# Changes to an antibody Fv against a helix-turn-helix protein

The target is a helix-turn-helix domain-containing protein from Amycolatopsis.

Target sequence: MSYTEFCDAGSSVFLTIRQTAWLLGVSESRVSWAIRVGLLRAVRRRSRVAIPVADVQRVLAGGDVR

Starting Fv, numbered sequentially along each chain: VH: EVQLVESGGGLVQPGGSLRLSCAASGFTIRNSMMHWVRQAPGKGLEWVASIHKIFVLDSYADSVKGRFTISADTSKNTAYLQMNSLRAEDTAVYYCARSGWLSGSSGNYVNVMSYWGQGTLVTVSS VL: DIQMTQSPSSLSASVGDRVTITCRASQSIYSIFAWYQQKPGKAPKLLIYSASNLASGVPSRFSGSRSGTDFTLTISSLQPEDFATYYCQQQDPDTSIYTFGQGTKVEIK

Computed backbone of the complex, before any changes:
């Protein structure tokens, strides 16, 4: 699943840890690390960790994460 | 236009060292997963190493761990492969590749090697 | 530790033939999968990403599919310019290790 495909399909504006890992090409543990150190922001939705697409876009666009 | 240009290949004796460079243009390497992939003469493709600067991640094939180091200098928009303790089996064309963006620095983002350089030949021989 | 078994190692076919190349992954895990074309003396070129999506500029005679751990590249009507070696590639997201199949050389009779 590509980033644009995910966004354009009218899906949630949030990604799971697994979807974020797939998009970025890193492990789920590295995504979890990024959340812990504040590189990525996460919220809780329906008892699950969710990463806003906008935050993934911010990281991809220039690397200024906070 | 995305371009990757490898340099630094050449002839080196076993046990020697070389540093390969991959100069990138048309995108910022900081935001991309960068790779080195090699191909021995008459053989298939072998992944060597990858780096992602933002996520502070590097990974290596078992065959090169402890001997090769991938790095990137974002101010020069250049990735490097430092190769130490070279062996005859390291003889190959070394390609630099970028994964992520399928078109420039926008559009679809998928972690596949969508852009490749022309390669640089490393020959390890006495 | 994911291994890719690509078959056949080589094949010969006539222009217009339907050609099928298969890669089998050693594990049934969720992974990113691609096909590459390489002509002699040239760098590889991305053909298929995410198992079935055509890369930009790739002719519609190319297609990819997945069934479990089996991945297939199909050329519906082989053309003279398809004379190349084809590689499958998978990434293990947990380890960030990339694995290529050994390649399939396509020769035109």

Every structure and effect we discuss comes from computing and comparing predicted interfaces, and none is measured.

Trial 1. We begin with M to K at heavy-chain position 33, in CDR-H1, and predicted binding stays about the same. A flexible hydrophobic side chain becomes positively charged, but neither version can be placed reliably on the target. The starting design remains our template, the best design so far.

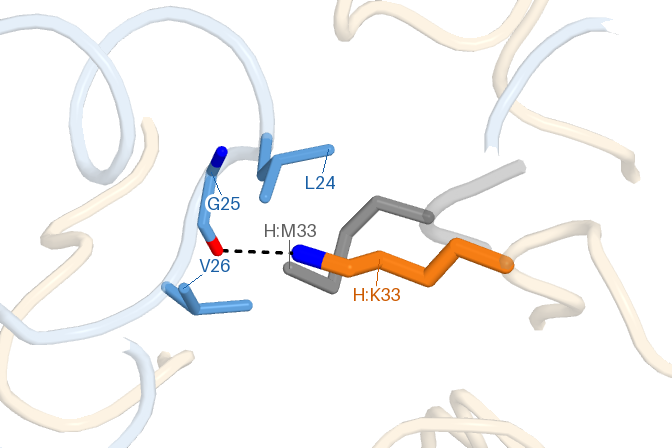
Heavy-chain M to K at position 33, with the old side chain gray, the new one orange, and target L24, G25 and V26 blue. Dashes in these pictures mark polar contacts in a single prediction; only those that persist from model to model count as bonds in the text.

Trial 2. Two heavy-chain changes come together: F to Y at position 55, in CDR-H2, and G to D at position 107, in CDR-H3. This design is predicted to bind more weakly. One loop gains a hydroxyl, while the other trades flexibility for a negative charge. Without a dependable pose, we have no contacts to explain the loss.

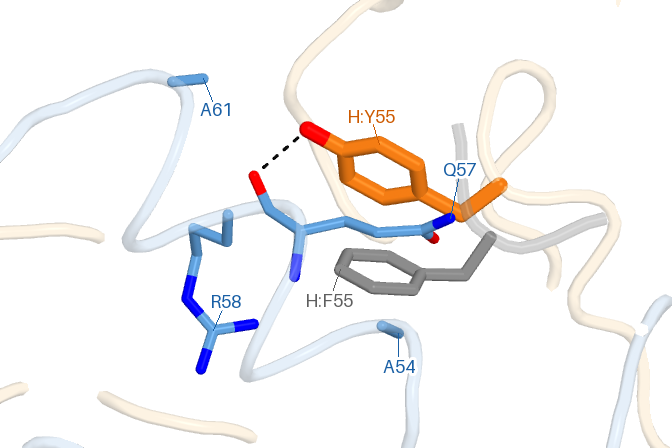
Heavy-chain F to Y at position 55, with the old binder overlaid on the new pose, near target A54, Q57, R58 and A61.

Trial 3. Now F to Y at heavy-chain position 55 is paired with Y to M at light-chain position 30, in CDR-L1. The prediction is weaker binding than the template's. Methionine removes an aromatic ring from the light chain, but the placement is uncertain and we cannot assign it a share of the effect.

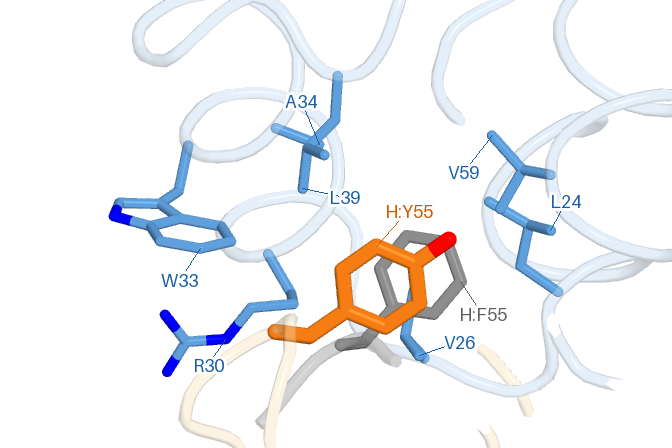
Heavy-chain F to Y at position 55, among target residues including L24, R30, A34 and L39.

Trial 4. In CDR-L3 we have Y to D at light-chain position 98, and the Fv is predicted to bind more weakly. Replacing a large ring with a small acid could disturb the loop's support, though no trustworthy complex backs that guess.

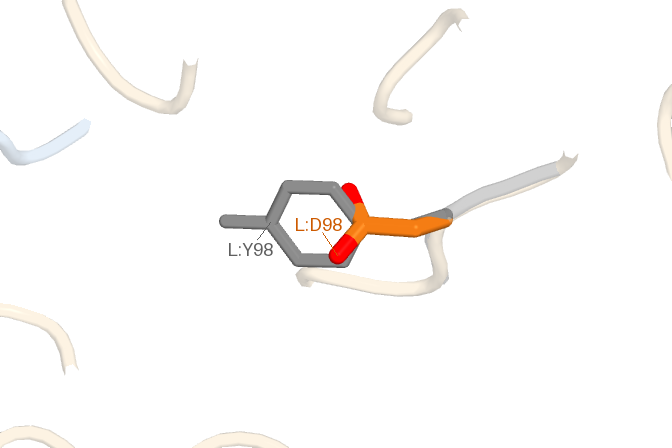
Light-chain Y to D at position 98, with the old binder overlaid on the new pose and no target residue close enough to draw.

Trial 5. The heavy chain takes R to S at position 30, in CDR-H1, and Y to R at position 109, in CDR-H3. Predicted binding weakens. In effect, a positive charge moves between loops and a ring disappears, but where these loops meet the target is unresolved.

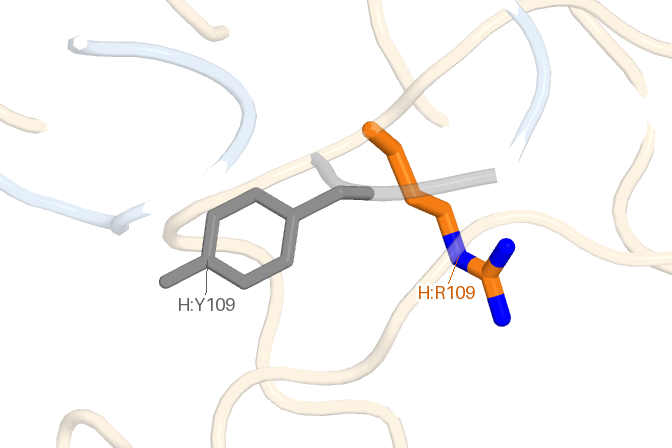
Heavy-chain Y to R at position 109, with the old binder overlaid on the new pose and no target residue within drawing range.

Trial 6. Here is F to Y at heavy-chain position 55 on its own. It is predicted to bind more weakly than the template. The only addition is a hydroxyl, so this position may prefer a wholly nonpolar ring, although the pose is too doubtful to show why. The same change may have contributed to the losses in trials 2 and 3.

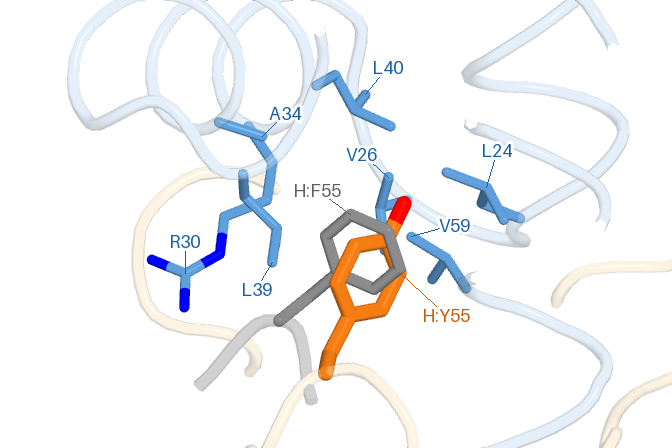
Heavy-chain F to Y at position 55, with target residues including V26, L39, L40 and V59.

Trial 7. This trial combines R to F at heavy-chain position 30 with Y to W at light-chain position 30. The pair is predicted to bind more weakly. Extra aromatic bulk in CDR-H1 and CDR-L1 leaves the Fv without a settled placement, and the cause of the decline stays open.

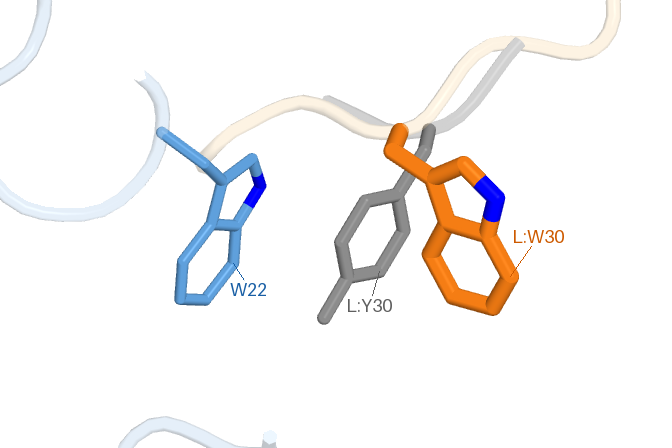
Light-chain Y to W at position 30 beside target W22, with the old binder overlaid on the new pose.

Trial 8. Next, Y to W at light-chain position 30 accompanies F to H at heavy-chain position 55. Modelled binding is weaker. Histidine is more polar than phenylalanine, which fits our reading of trial 6, but two changes and an unreliable pose make thin evidence.

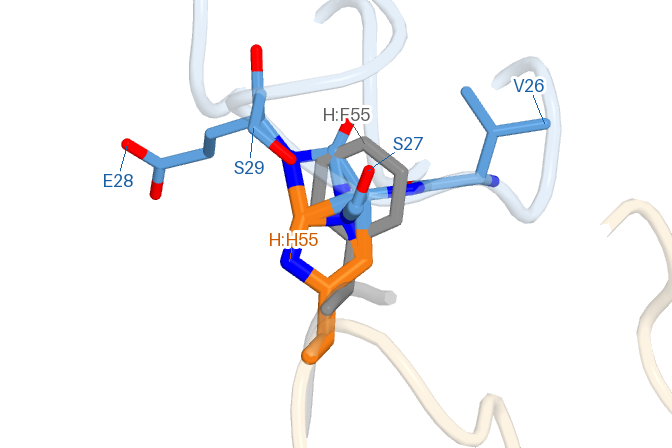
Heavy-chain F to H at position 55 near target V26, S27, E28 and S29, with the old binder overlaid on the new pose.

Trial 9. With Y to F at heavy-chain position 109 and Y to L at light-chain position 30, the design is predicted to bind more weakly. Both side chains lose their ability to hydrogen-bond, but we have no credible contacts to say whether that matters. The template is still the starting design.

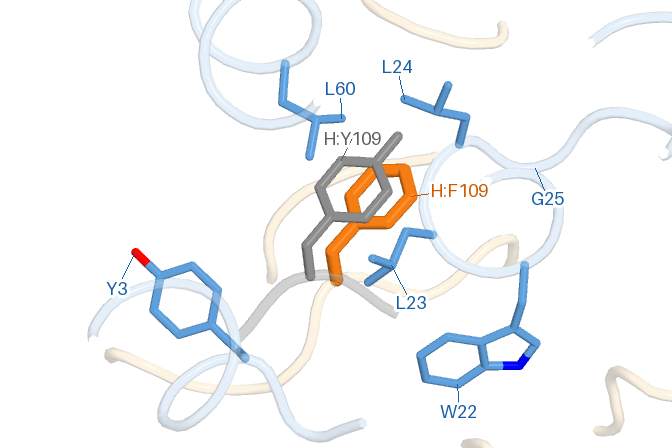
Heavy-chain Y to F at position 109, with target residues including Y3, W22, L23 and L60.

Trial 10. The change is P to I at light-chain position 93, in CDR-L3, and the design is predicted to bind more tightly. With proline there is no reliable pose; with isoleucine one emerges, and the new side chain rests against target A21 and W22. A branched hydrocarbon suits the methyl group and indole ring on this helix, and removing proline may also let the loop adjust. This becomes the template.

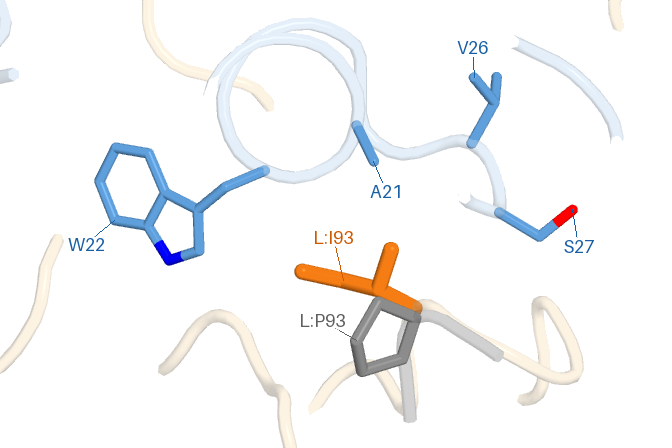
Light-chain P to I at position 93, with target A21, W22, V26 and S27.

Trial 11. In CDR-H2 we have H to F at heavy-chain position 52. This Fv is predicted to bind far more tightly. Histidine makes no consistent contact, whereas phenylalanine lies against target V26, a nonpolar loop residue well matched to a nonpolar ring.

Other contacts rearrange too. Heavy-chain F55 leaves target V26 and exchanges its backbone hydrogen bond to target R30 for packing against that residue. Heavy-chain N31 gains a hydrogen bond to the backbone of target V59, and light-chain D94 no longer sits near the like charge of target E28. The gain plausibly reflects this whole adjustment, and we carry the change forward.

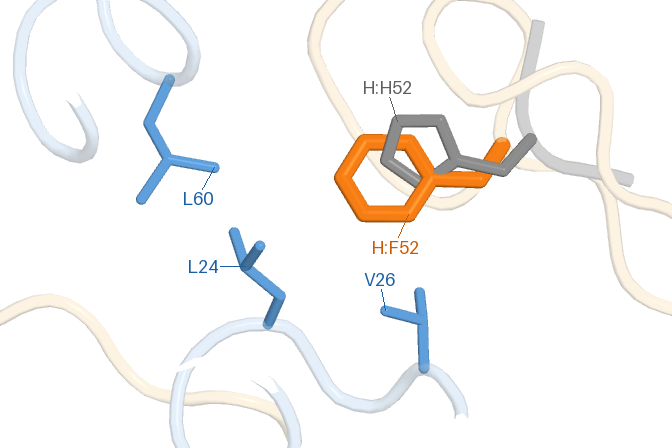
Heavy-chain H to F at position 52, with target L24, V26 and L60.

Trial 12. Two heavy-chain changes fall in CDR-H3: W to P at position 101 and S to L at position 103. Together they are predicted to tighten binding. Tryptophan touches only target L60, while the smaller proline reaches L23 and L24 as well, perhaps because its compact ring fits this hydrophobic patch more closely. Neither serine nor leucine at heavy-chain position 103 holds a steady contact, and heavy-chain Y109 loses its packing with target L60. The contacts point toward proline, but no variant separates the two changes. Both enter the template.

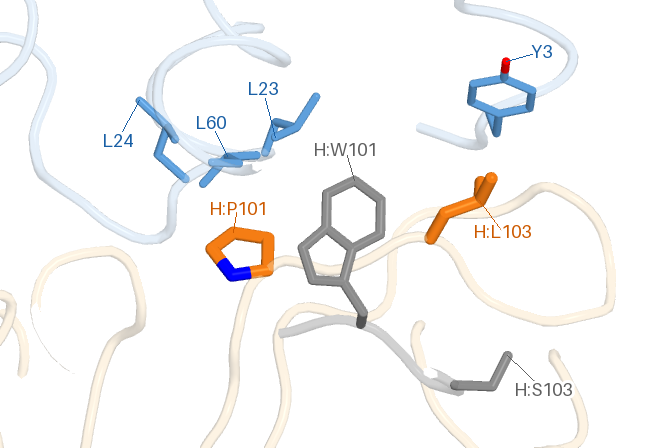
Heavy-chain W to P at position 101 and S to L at position 103, with the old binder overlaid on the new pose, near target Y3, L23, L24 and L60.

Trial 13. We revisit Y to F at heavy-chain position 109, this time alone, and predicted binding is essentially unchanged. Both rings lie against target L23. Removing the hydroxyl costs a hydrogen bond to target Q57, while phenylalanine picks up packing with target Y3 and F6. These effects may roughly cancel, and the template keeps its tyrosine.

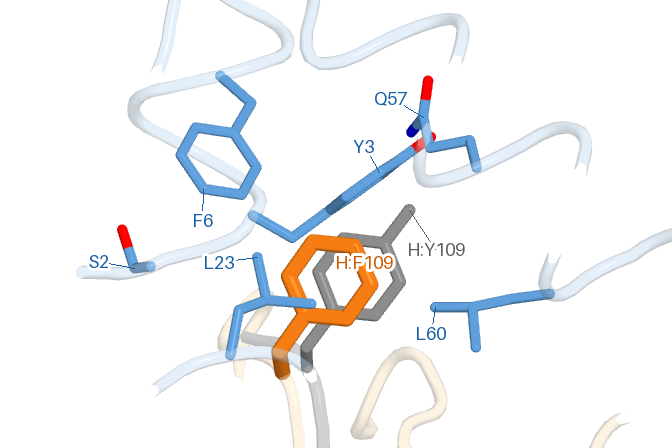
Heavy-chain Y to F at position 109, with target residues including Y3, F6, L23 and Q57.

Trial 14. Back in CDR-H2, the heavy chain takes F to K at position 52 and F to L at position 55. The result is predicted to bind far more weakly. Lysine loses the ring's contact with target V26 and finds no lasting replacement. Where heavy-chain F55 spans target L24, R30, A34, L39 and V59, leucine reaches only V26 and R30, with its backbone hydrogen-bonding to the latter.

The pose also shifts. The hydrogen bond from heavy-chain N111 moves from the backbone of target W22 to that of G25, and light-chain Y30 loses both its packing and its hydrogen bond with target R18. The two rings probably help seat the Fv on this largely nonpolar surface, though we cannot divide the loss between them. Neither change is kept.

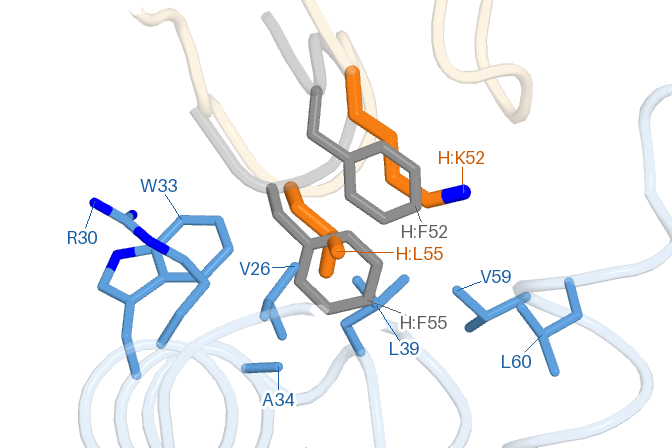
Heavy-chain F to K at position 52 and F to L at position 55, with target residues including V26, R30, A34, L39 and V59.

Trial 15. In CDR-H3, the heavy chain takes P to D at position 101 and L to F at position 103. Predicted binding is far weaker. Proline's packing with target L23, L24 and L60 gives way to a complex that can no longer be modelled with confidence. Burying an acid among leucines is likely to be costly, but the bulkier phenylalanine could also disturb the loop. The template stays as it is.

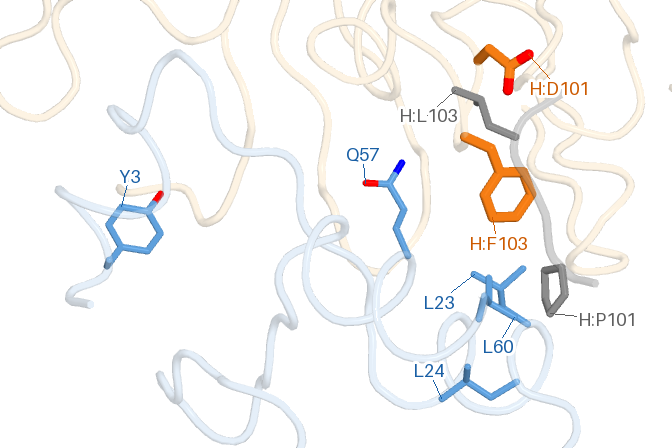
Heavy-chain P to D at position 101 and L to F at position 103, with target Y3, L23, L24, Q57 and L60.

The best design overall comes from trial 12 and carries light-chain I93 with heavy-chain F52, P101 and L103. It is predicted to bind far more tightly than the start, and its interface is modelled with moderate confidence.

Final sequence: VH: EVQLVESGGGLVQPGGSLRLSCAASGFTIRNSMMHWVRQAPGKGLEWVASIFKIFVLDSYADSVKGRFTISADTSKNTAYLQMNSLRAEDTAVYYCARSGPLLGSSGNYVNVMSYWGQGTLVTVSS VL: DIQMTQSPSSLSASVGDRVTITCRASQSIYSIFAWYQQKPGKAPKLLIYSASNLASGVPSRFSGSRSGTDFTLTISSLQPEDFATYYCQQQDIDTSIYTFGQGTKVEIK

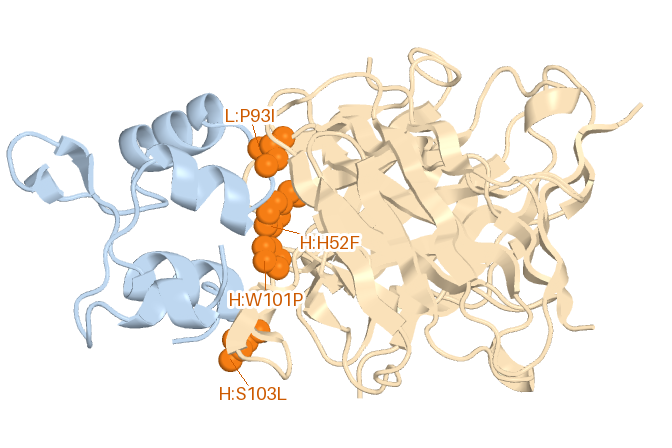
The final complex, with the target pale blue, the binder pale orange, and side chains that differ from the start as orange spheres.

So what does this target want? The predictions favor well-fitted nonpolar side chains. These are a branched one at light-chain position 93 against target A21, W22 and V26, a phenyl ring at heavy-chain position 52 against target V26, and another at heavy-chain position 55 across target L24, R30, A34, L39 and V59. They also favor compact heavy-chain P101, introduced together with L103, against target L23, L24 and L60. Heavy-chain I54, V56 and L57 and light-chain I32 extend the hydrophobic contact, and heavy-chain position 109 accepts either Y or F.

Around this packing, heavy-chain N31 and N111 and light-chain Y30 and Q91 supply modelled hydrogen bonds to the target's backbone, although none is tested alone. The predictions argue against a more polar ring at heavy-chain position 55 and an acid at light-chain position 98. From paired changes only, they also caution against charge at heavy-chain positions 52 and 101, a smaller side chain at heavy-chain position 55, and replacing light-chain Y30.